Scientist: The target is an HTH araC/xylS-type domain-containing protein from Actinomycetes, possibly just one domain of it: MHEVLDFDYGIDLTTAAGRTLLASVEFFVRELDRPGGLADMPIAREQYEAFVMTQLLHAGRHQHTDALLAPADPARSGRLRPVLDYMEQHADEPLTPQELARVGCMSVRTLHATFQQELGESPMNHLRRIRLDHVRAELLRCDPASTRVTDVALRWGFFHQSRFAQQYRERFGELPRETLRERAG

The starting design is a 67-residue minibinder: SDEDEERFLRWLEFVIELFGRLKAKILEEMRKSGDATPDELESTANFFDNVEEEILAEMVKEHRRSQ

The predicted pose of the binder on its target:
């Protein structure tokens, strides 16, 4: 199967362009948080956001070019199982695409391409689905009177409450608090 | 410290908001062009979501290592 030649994949953050993008985003958030920083300078903030957009498009262009060279290789699909097993065993740990690529003995670009080809989603999107399943399983067996949804979410790597609740509802059709309240009898 | 953790969580929120605005901007520009197919819009949205998740994962990993 031939890969789509657009921005379907992520960016290898270990490359020079990826490291520059990460540094630029980290600088932006630090300066947005600092008193007298970007929060107080809306024109400068907008210009910096445009700079980040330019870096994304540039880095995605280079990833796009590399994806054109990635072959449709059936043997590549056989390498996905160790990555999936690793995700399941380490779902509560901080995982990155770079670490997962090492587990699968492939490049980060090949990891993304393989996940898209075989599962139709990114590696990190797949990990998120595994984690949501674990959260739900825990909420179903926990005592509602002694359990805080945010503590369970944090344990499984969800650091942003409103995004987590939205992602959980999207997957399960109810809010996490509703799952906890219903209690599996 | 609690202050360091609160600042870290705020920084994650800022990344999420930044990428939300960037994604909305590029999708709106593509829609205005009139040439983008639904598949192209979805592919673009996925790219921005994937990069956001990759950056968040790196920030979390570095934060936990520095603790």
């Amino acid at each position: 199967m031939h890969e789509v030649l657009d921005f379907d994949y992520g960016i290898d953050l270990t490359t020079a362009a990826g490291r520059t993008l990460l540094a630029s985003v980290e600088f932006f958030v630090r300066e947005l948080d600092r008193p007298g920083g970007l929060a107080d300078m809306p024109i400068a903030r907008e210009q910096y956001e445009a700079f980040v957009m330019t870096q994304l498009l540039h880095a995605g262009r280079h990833q796009h070019t590399d994806a054109l060279l990635a072959p449709a290789d059936p043997a590549r699909s056989g390498r996905l199982r160790p990555v999936l097993d690793y995700m399941e065993q380490h779902a509560d740990e901080p995982l990155t695409p770079q670490e997962l690529a090492r587990v699968g003995c492939m490049s980060v670009r090949t990891l993304h391409a393989t996940f898209q080809q075989e599962l139709g989603e990114s590696p990190m999107n797949h990990l998120r689905r595994i984690r949501l399943d674990h959260v739900r399983a825990e909420l179903l067996r926990c005592d509602p009177a002694s359990t805080r949804v945010t503590d369970v979410a944090l344990r499984w790597g969800f650091f942003h409450q409103s995004r987590f609740a939205q992602q959980y509802r999207e997957r399960f059709g109810e809010l996490p608090r509703e799952t906890l309240r219903e209690r599996a009898g | 410290s609690d202050e360091d953790e609160e600042r870290f969580l705020r920084w994650l929120e800022f990344v999420i908001e930044l990428f939300g605005r960037l994604k909305a901007k590029i999708l709106e520009e593509m829609r205005k062009s009139g040439d983008a197919t639904p598949d192209e819009l979805e592919s673009t949205a996925n790219f921005f979501d994937n990069v956001e998740e990759e950056i968040l994962a790196e920030m979390v990993k570095e934060h936990r290592r520095s603790q």

How does it sit?

Colleague: The structures and all effects on binding here are computed, not measured in a laboratory. The binder uses two helices. On the first, L18, F19 and L22 cover a largely nonpolar target patch including F28, M53 and L56, while R10 and R21 form salt bridges with target D33 and E49. The second runs along the target loop around G10 and I11 and reaches target P94.

Scientist: The first round is I26→Q, on the first helix. What happens?

Colleague: It is expected to enhance affinity and becomes the running best. Isoleucine only grazes target M53, while glutamine lightly touches target F7, M53 and L57. A polar side chain may suit this peripheral position, but such faint contacts explain little.

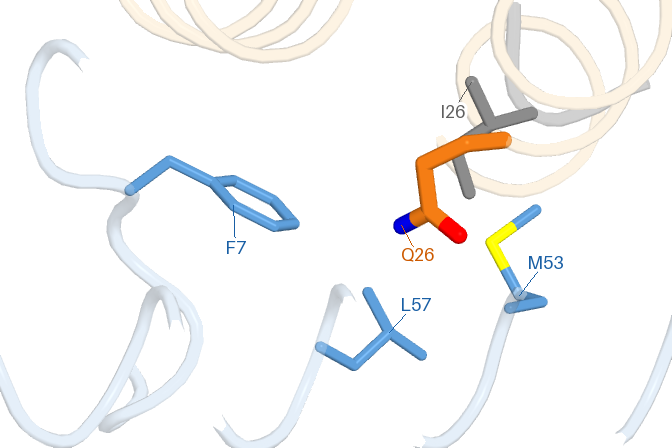
I26→Q beside target F7, M53 and L57, with the old side chain gray, the new one orange and target residues blue. These views use one predicted model apiece and draw its polar contacts as dashes; the text counts only contacts that most of the models share.

Scientist: What about E40→D/F48→L, on the second helix?

Colleague: The pair is inferior by the score. D40 settles against target V4, but L48 keeps only target M53, where phenylalanine also reaches target L56. The smaller side chain may underfill that hydrophobic patch, though the mutations aren't separated here.

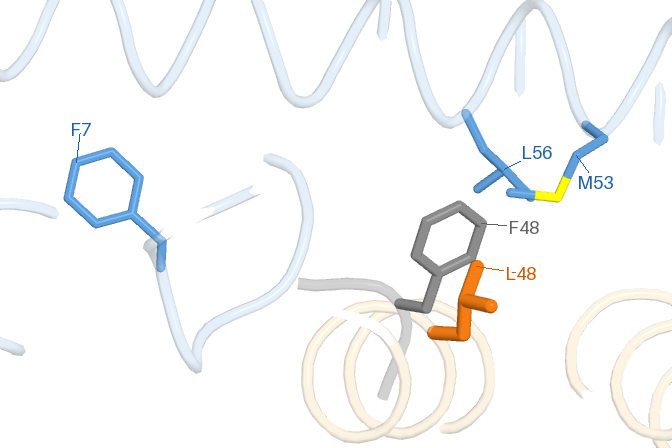
F48→L with target F7, M53 and L56.

Scientist: And V51→T, facing the target loop?

Colleague: The score is essentially level, so valine stays. Threonine is similar in size, keeps target I11 and L56, and adds a hydrogen bond to the I11 backbone. It loses target G10, and several binder contacts with target F159 and H160 lapse, perhaps offsetting the bond.

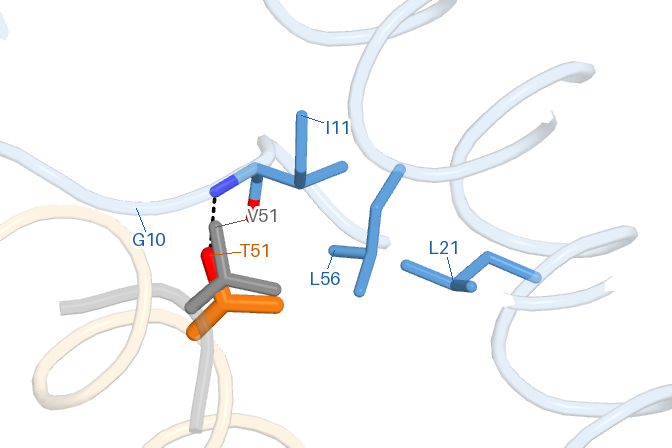
V51→T among target G10, I11, L21 and L56.

Scientist: Suppose it comes with its neighbor, as N50→D/V51→T?

Colleague: That is computed to be favorable, and both mutations join the running best. T51 again bonds to the target I11 backbone. N50 bonds to the target Y9 backbone, whereas D50 hydrogen-bonds to target H112 and the G10 backbone and rests against target Y9 and M124. Since threonine alone is neutral, I infer that the carboxylate, a good hydrogen-bond acceptor, supplies the gain, alone or together with T51.

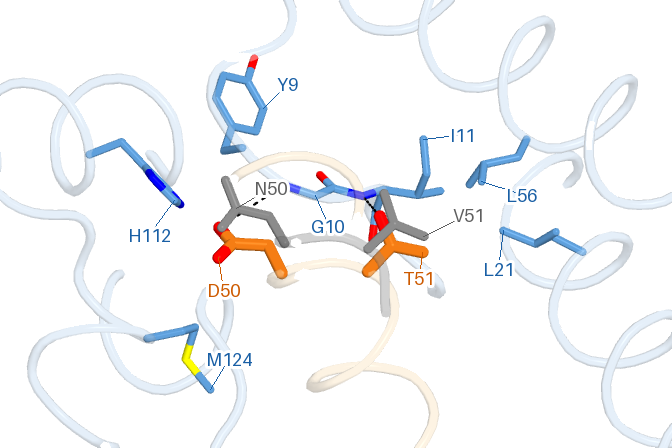
N50→D/V51→T with target Y9, G10, I11, H112 and M124.

Scientist: How does E13→I/E17→L/D50→S/M59→I fare?

Colleague: It is expected to reduce affinity. Both glutamates touch target H160, and their hydrophobic replacements find no lasting partner. Nor does I59, though methionine offers little there either. S50 bonds to the target D8 backbone but gives up target G10, H112 and M124. Any of these losses could contribute.

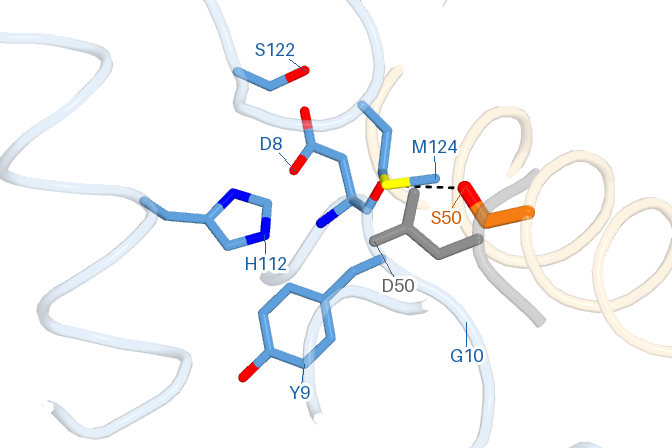
D50→S near target D8, Y9, G10, H112 and M124.

Scientist: Next is I16→L/L18→Q/F47→H/E52→L.

Colleague: This is computed to be strongly unfavorable, and the binder can't be placed reliably, so its new contacts are unknown. In the running best, I16 lies against target F159 and H160, L18 against target V25 and F28, and F47 against target F7, I11 and L56, while E52 pairs with target R163. Making two hydrophobic anchors polar while removing a salt bridge plausibly costs too much.

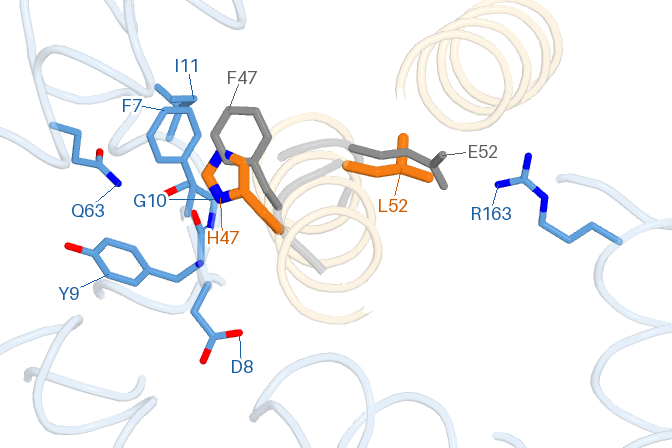
F47→H/E52→L laid onto the earlier design's pose, near target F7, I11 and R163.

Scientist: What does E13→D/L18→F do on the first helix?

Colleague: By the score, it is inferior. The shorter D13 only brushes target H160 and F159. F18 keeps target F28 and E49 but trades target V25 for V52, and binder V15 loses target V25 too. The bulkier ring may shift the local fit.

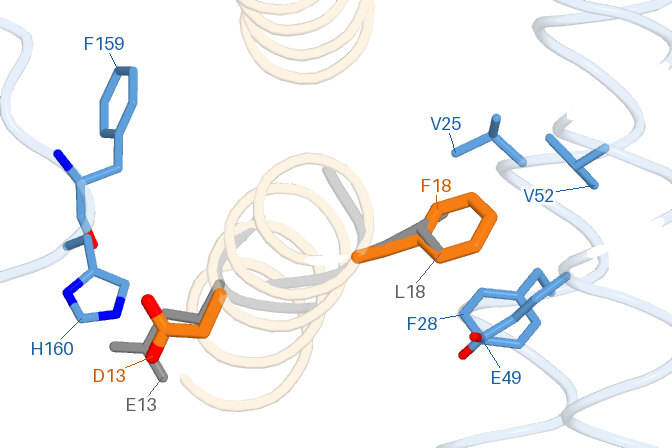
E13→D/L18→F with target V25, F28, E49, V52, F159 and H160.

Scientist: And E13→D by itself?

Colleague: That too is expected to reduce affinity. Aspartate keeps the charge but is one carbon shorter, and its contact with target H160 fades, so reach seems to matter. This could account for the previous result, leaving the effect of F18 unsettled.

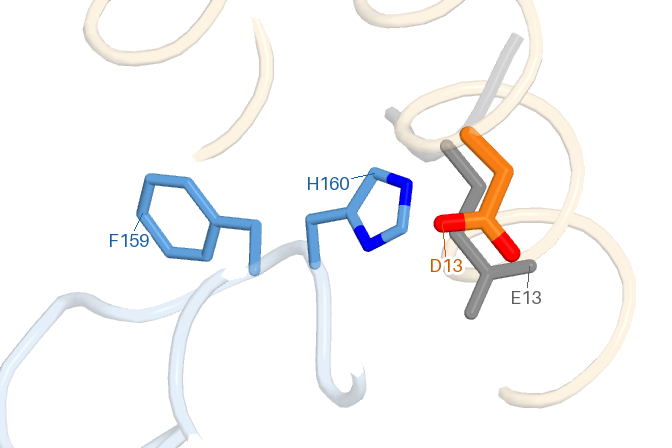
E13→D beside target F159 and H160.

Scientist: How about W11→S/E54→M, one on each helix?

Colleague: The combination is computed to be unfavorable. Tryptophan spreads over target V29, R30 and D33 and hydrogen-bonds to D33, while serine just skims V29. M54 adds target G10, I11 and P97 to the L13 contact that glutamate has, but binder D50 loses its bond to target H112. The added contacts apparently don't repay these losses.

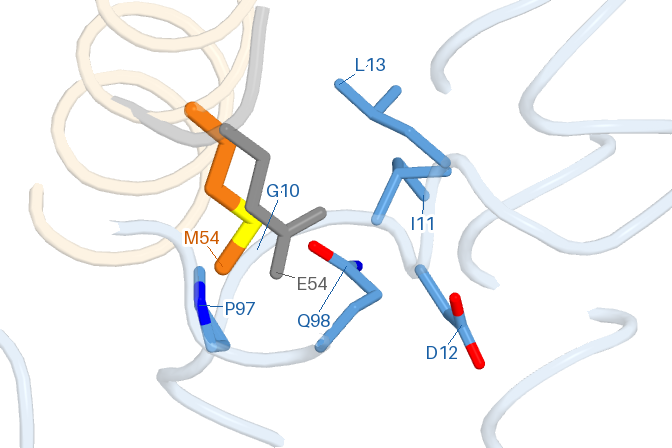
E54→M against target G10, I11, L13 and P97.

Scientist: What comes of E53→W, on the second helix?

Colleague: It is far inferior by the score, with no trustworthy placement of the binder. E53 rests against target M124, near target R131. A large, rigid indole may not fit where a flexible acid does, though without a dependable structure that remains a guess.

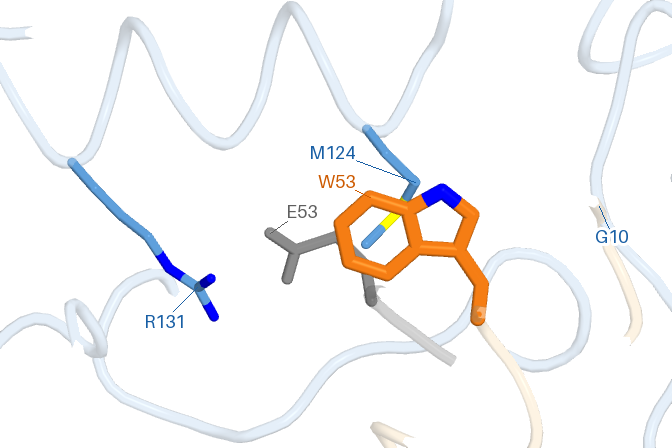
E53→W laid onto the earlier design's pose, near target G10, M124 and R131.

Scientist: What if two earlier mutations are combined, F48→L/D50→S?

Colleague: Together they are expected to reduce affinity. L48 again misses target L56, and S50 again exchanges the bonds to target G10 and H112 for one to the target D8 backbone. The repeated pattern suggests that the ring and the carboxylate are useful, although neither substitution is isolated.

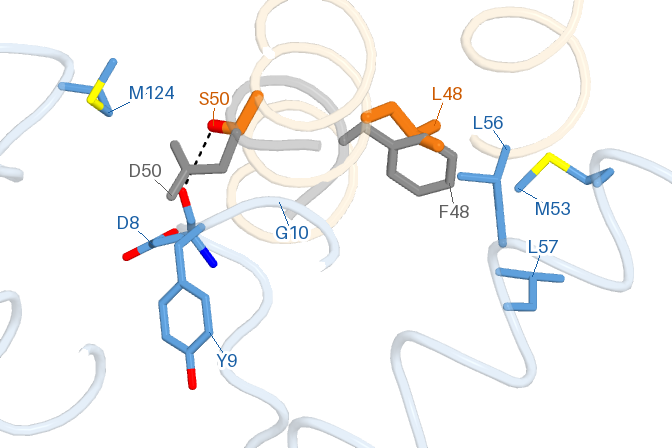
F48→L/D50→S with target D8, Y9, G10, M53, L56 and M124.

Scientist: Now W11→L/E17→G/E52→L/E54→N.

Colleague: This set comes out inferior by the score. L11 keeps tryptophan's neighbors but cannot hydrogen-bond to target D33. G17 loses target H160, and L52 cannot form the salt bridge to target R163. N54 gains a bond to the target I11 backbone and touches target P97, while binder D50 lets go of target H112. The lost polar interactions may outweigh the new one.

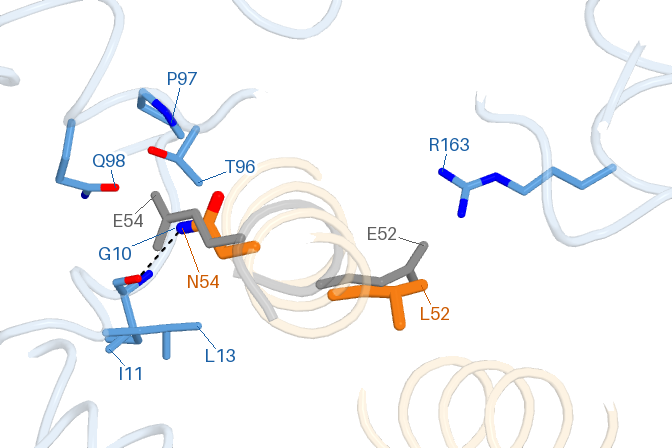
E52→L/E54→N near target I11, L13, P97 and R163.

Scientist: And R10→E/L12→A/V15→I/E54→K?

Colleague: That is computed to be unfavorable. Reversing the charge at binder position 10 turns a salt bridge with target D33 into likely repulsion, and A12 no longer reaches target F159. I15 adds target V29 and K54 bonds to the target G10 and I11 backbone, but the link from binder D50 to target H112 disappears. The charge reversal is a natural suspect, though not the only one.

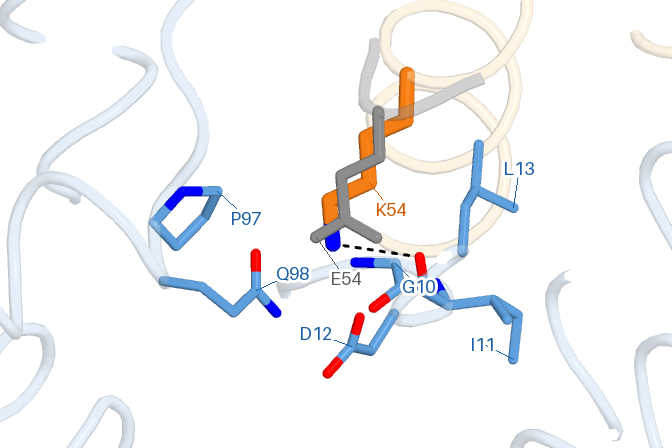
E54→K beside target G10, I11, L13 and P97.

Scientist: What does E17→T do alone?

Colleague: Expected affinity is about unchanged, and glutamate stays. Threonine loses the hydrogen bond to target H160 and retains only a glancing contact. That bond thus seems dispensable, so its loss is a weak explanation for the results with L17 and G17.

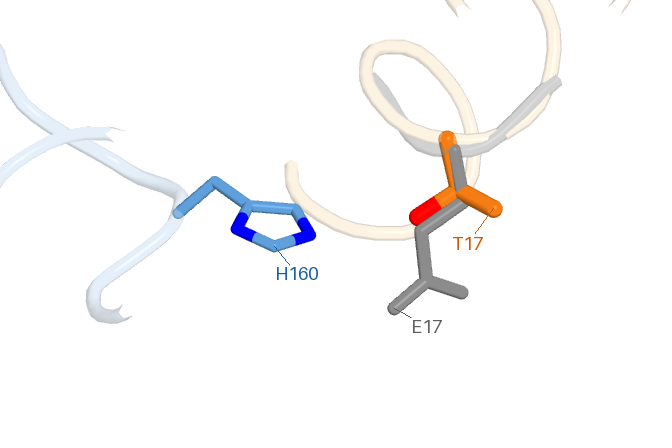
E17→T next to target H160.

Scientist: How does E6→A/F14→G/T44→A/E54→N turn out?

Colleague: It is superior by the score, and all four mutations enter the running best. Binder position 6 has no lasting target contact either way. G14 gives up nearly all of phenylalanine's contact with target V29, L32 and D33, while binder V15 picks up V29. A44 sits against target L5, which threonine only grazes. N54 keeps target L13, adds P97 and bonds to the I11 backbone, this time with binder D50 still holding target H112. A short amide seems suited to that loop, but N54 also appears in an inferior variant, and no single mutation can take the credit.

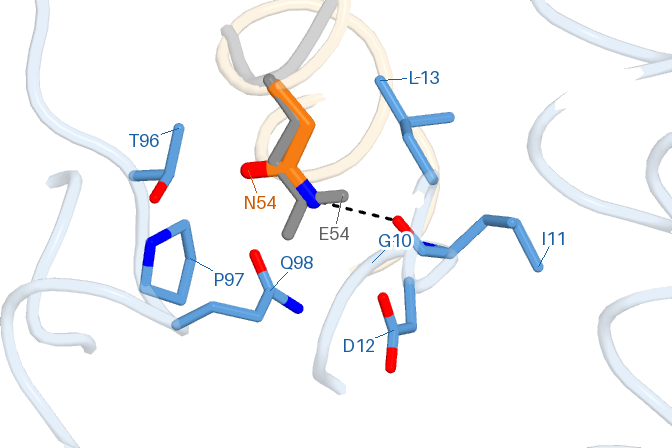
E54→N with target G10, I11, L13 and P97.

Scientist: What about L22→F, in the middle of the first helix?

Colleague: It is computed to be neutral, so leucine remains. Phenylalanine extends the contact from target M53 to E49, V52 and L56. Meanwhile binder Q26 loses a bond to the target E3 backbone and binder M30 loses target H2, which may cancel the benefit.

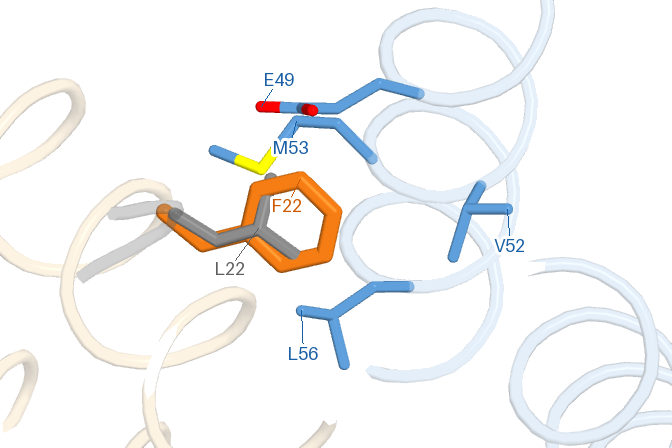
L22→F among target E49, V52, M53 and L56.

Scientist: And E40→D on its own?

Colleague: The score hardly moves, and it isn't carried forward. Either acid lies against target V4. Binder E53 gains a salt bridge with target R131, while binder M30 and F47 lose target H2 and L5. This hints that F48→L is the costly half of the second round, although the background differs.

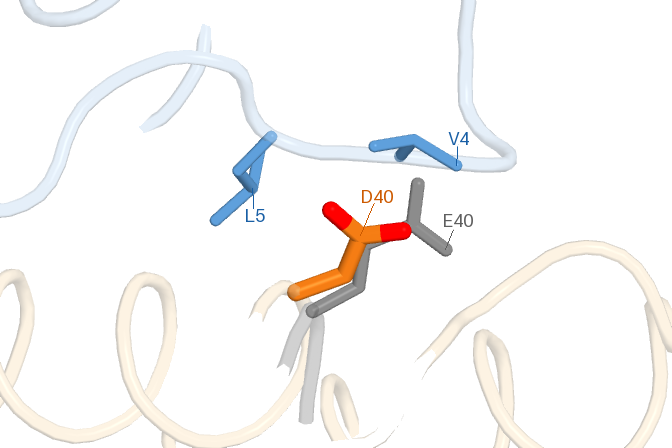
E40→D beside target V4 and L5.

Scientist: Which design is best overall?

Colleague: The one carrying E6→A/F14→G/I26→Q/T44→A/N50→D/V51→T/E54→N. It is far superior to the start by the score, with a confidently predicted interface.

Its sequence is: SDEDEARFLRWLEGVIELFGRLKAKQLEEMRKSGDATPDELESAANFFDDTEENILAEMVKEHRRSQ

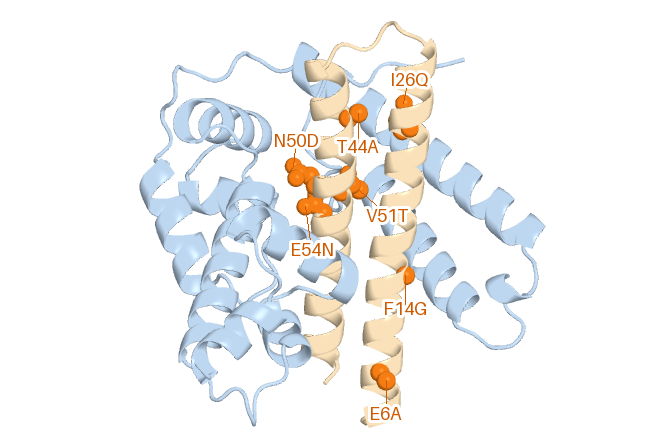
The whole final complex, with the target pale blue, the binder pale orange and side chains that differ from the start as orange spheres.

Scientist: So what does this target want from a binder?

Colleague: The predictions favor a hydrophobic center, with binder L18, F19, L22, F47 and F48 covering target V25, F28, M53, L56 and I11, and binder L12 and I16 against target F159. Along the target loop they favor short polar side chains: binder D50 bonding to target H112, and T51 and N54 bonding to the target I11 backbone. Around the edges they favor binder R10 and W11 at target D33, E52 opposite target R163, and the full length of E13 at target H160. Binder positions 17 and 40 tolerate the shorter side chains tried, and position 22 accepts a ring without gain.

The clearest things to avoid are tryptophan at binder position 53 and aspartate at 13. With less certainty, since they come in groups, the predictions also disfavor polar replacements for binder L18 and F47, smaller side chains at 11 and 48, serine at 50, leucine at 52 and an acid at 10.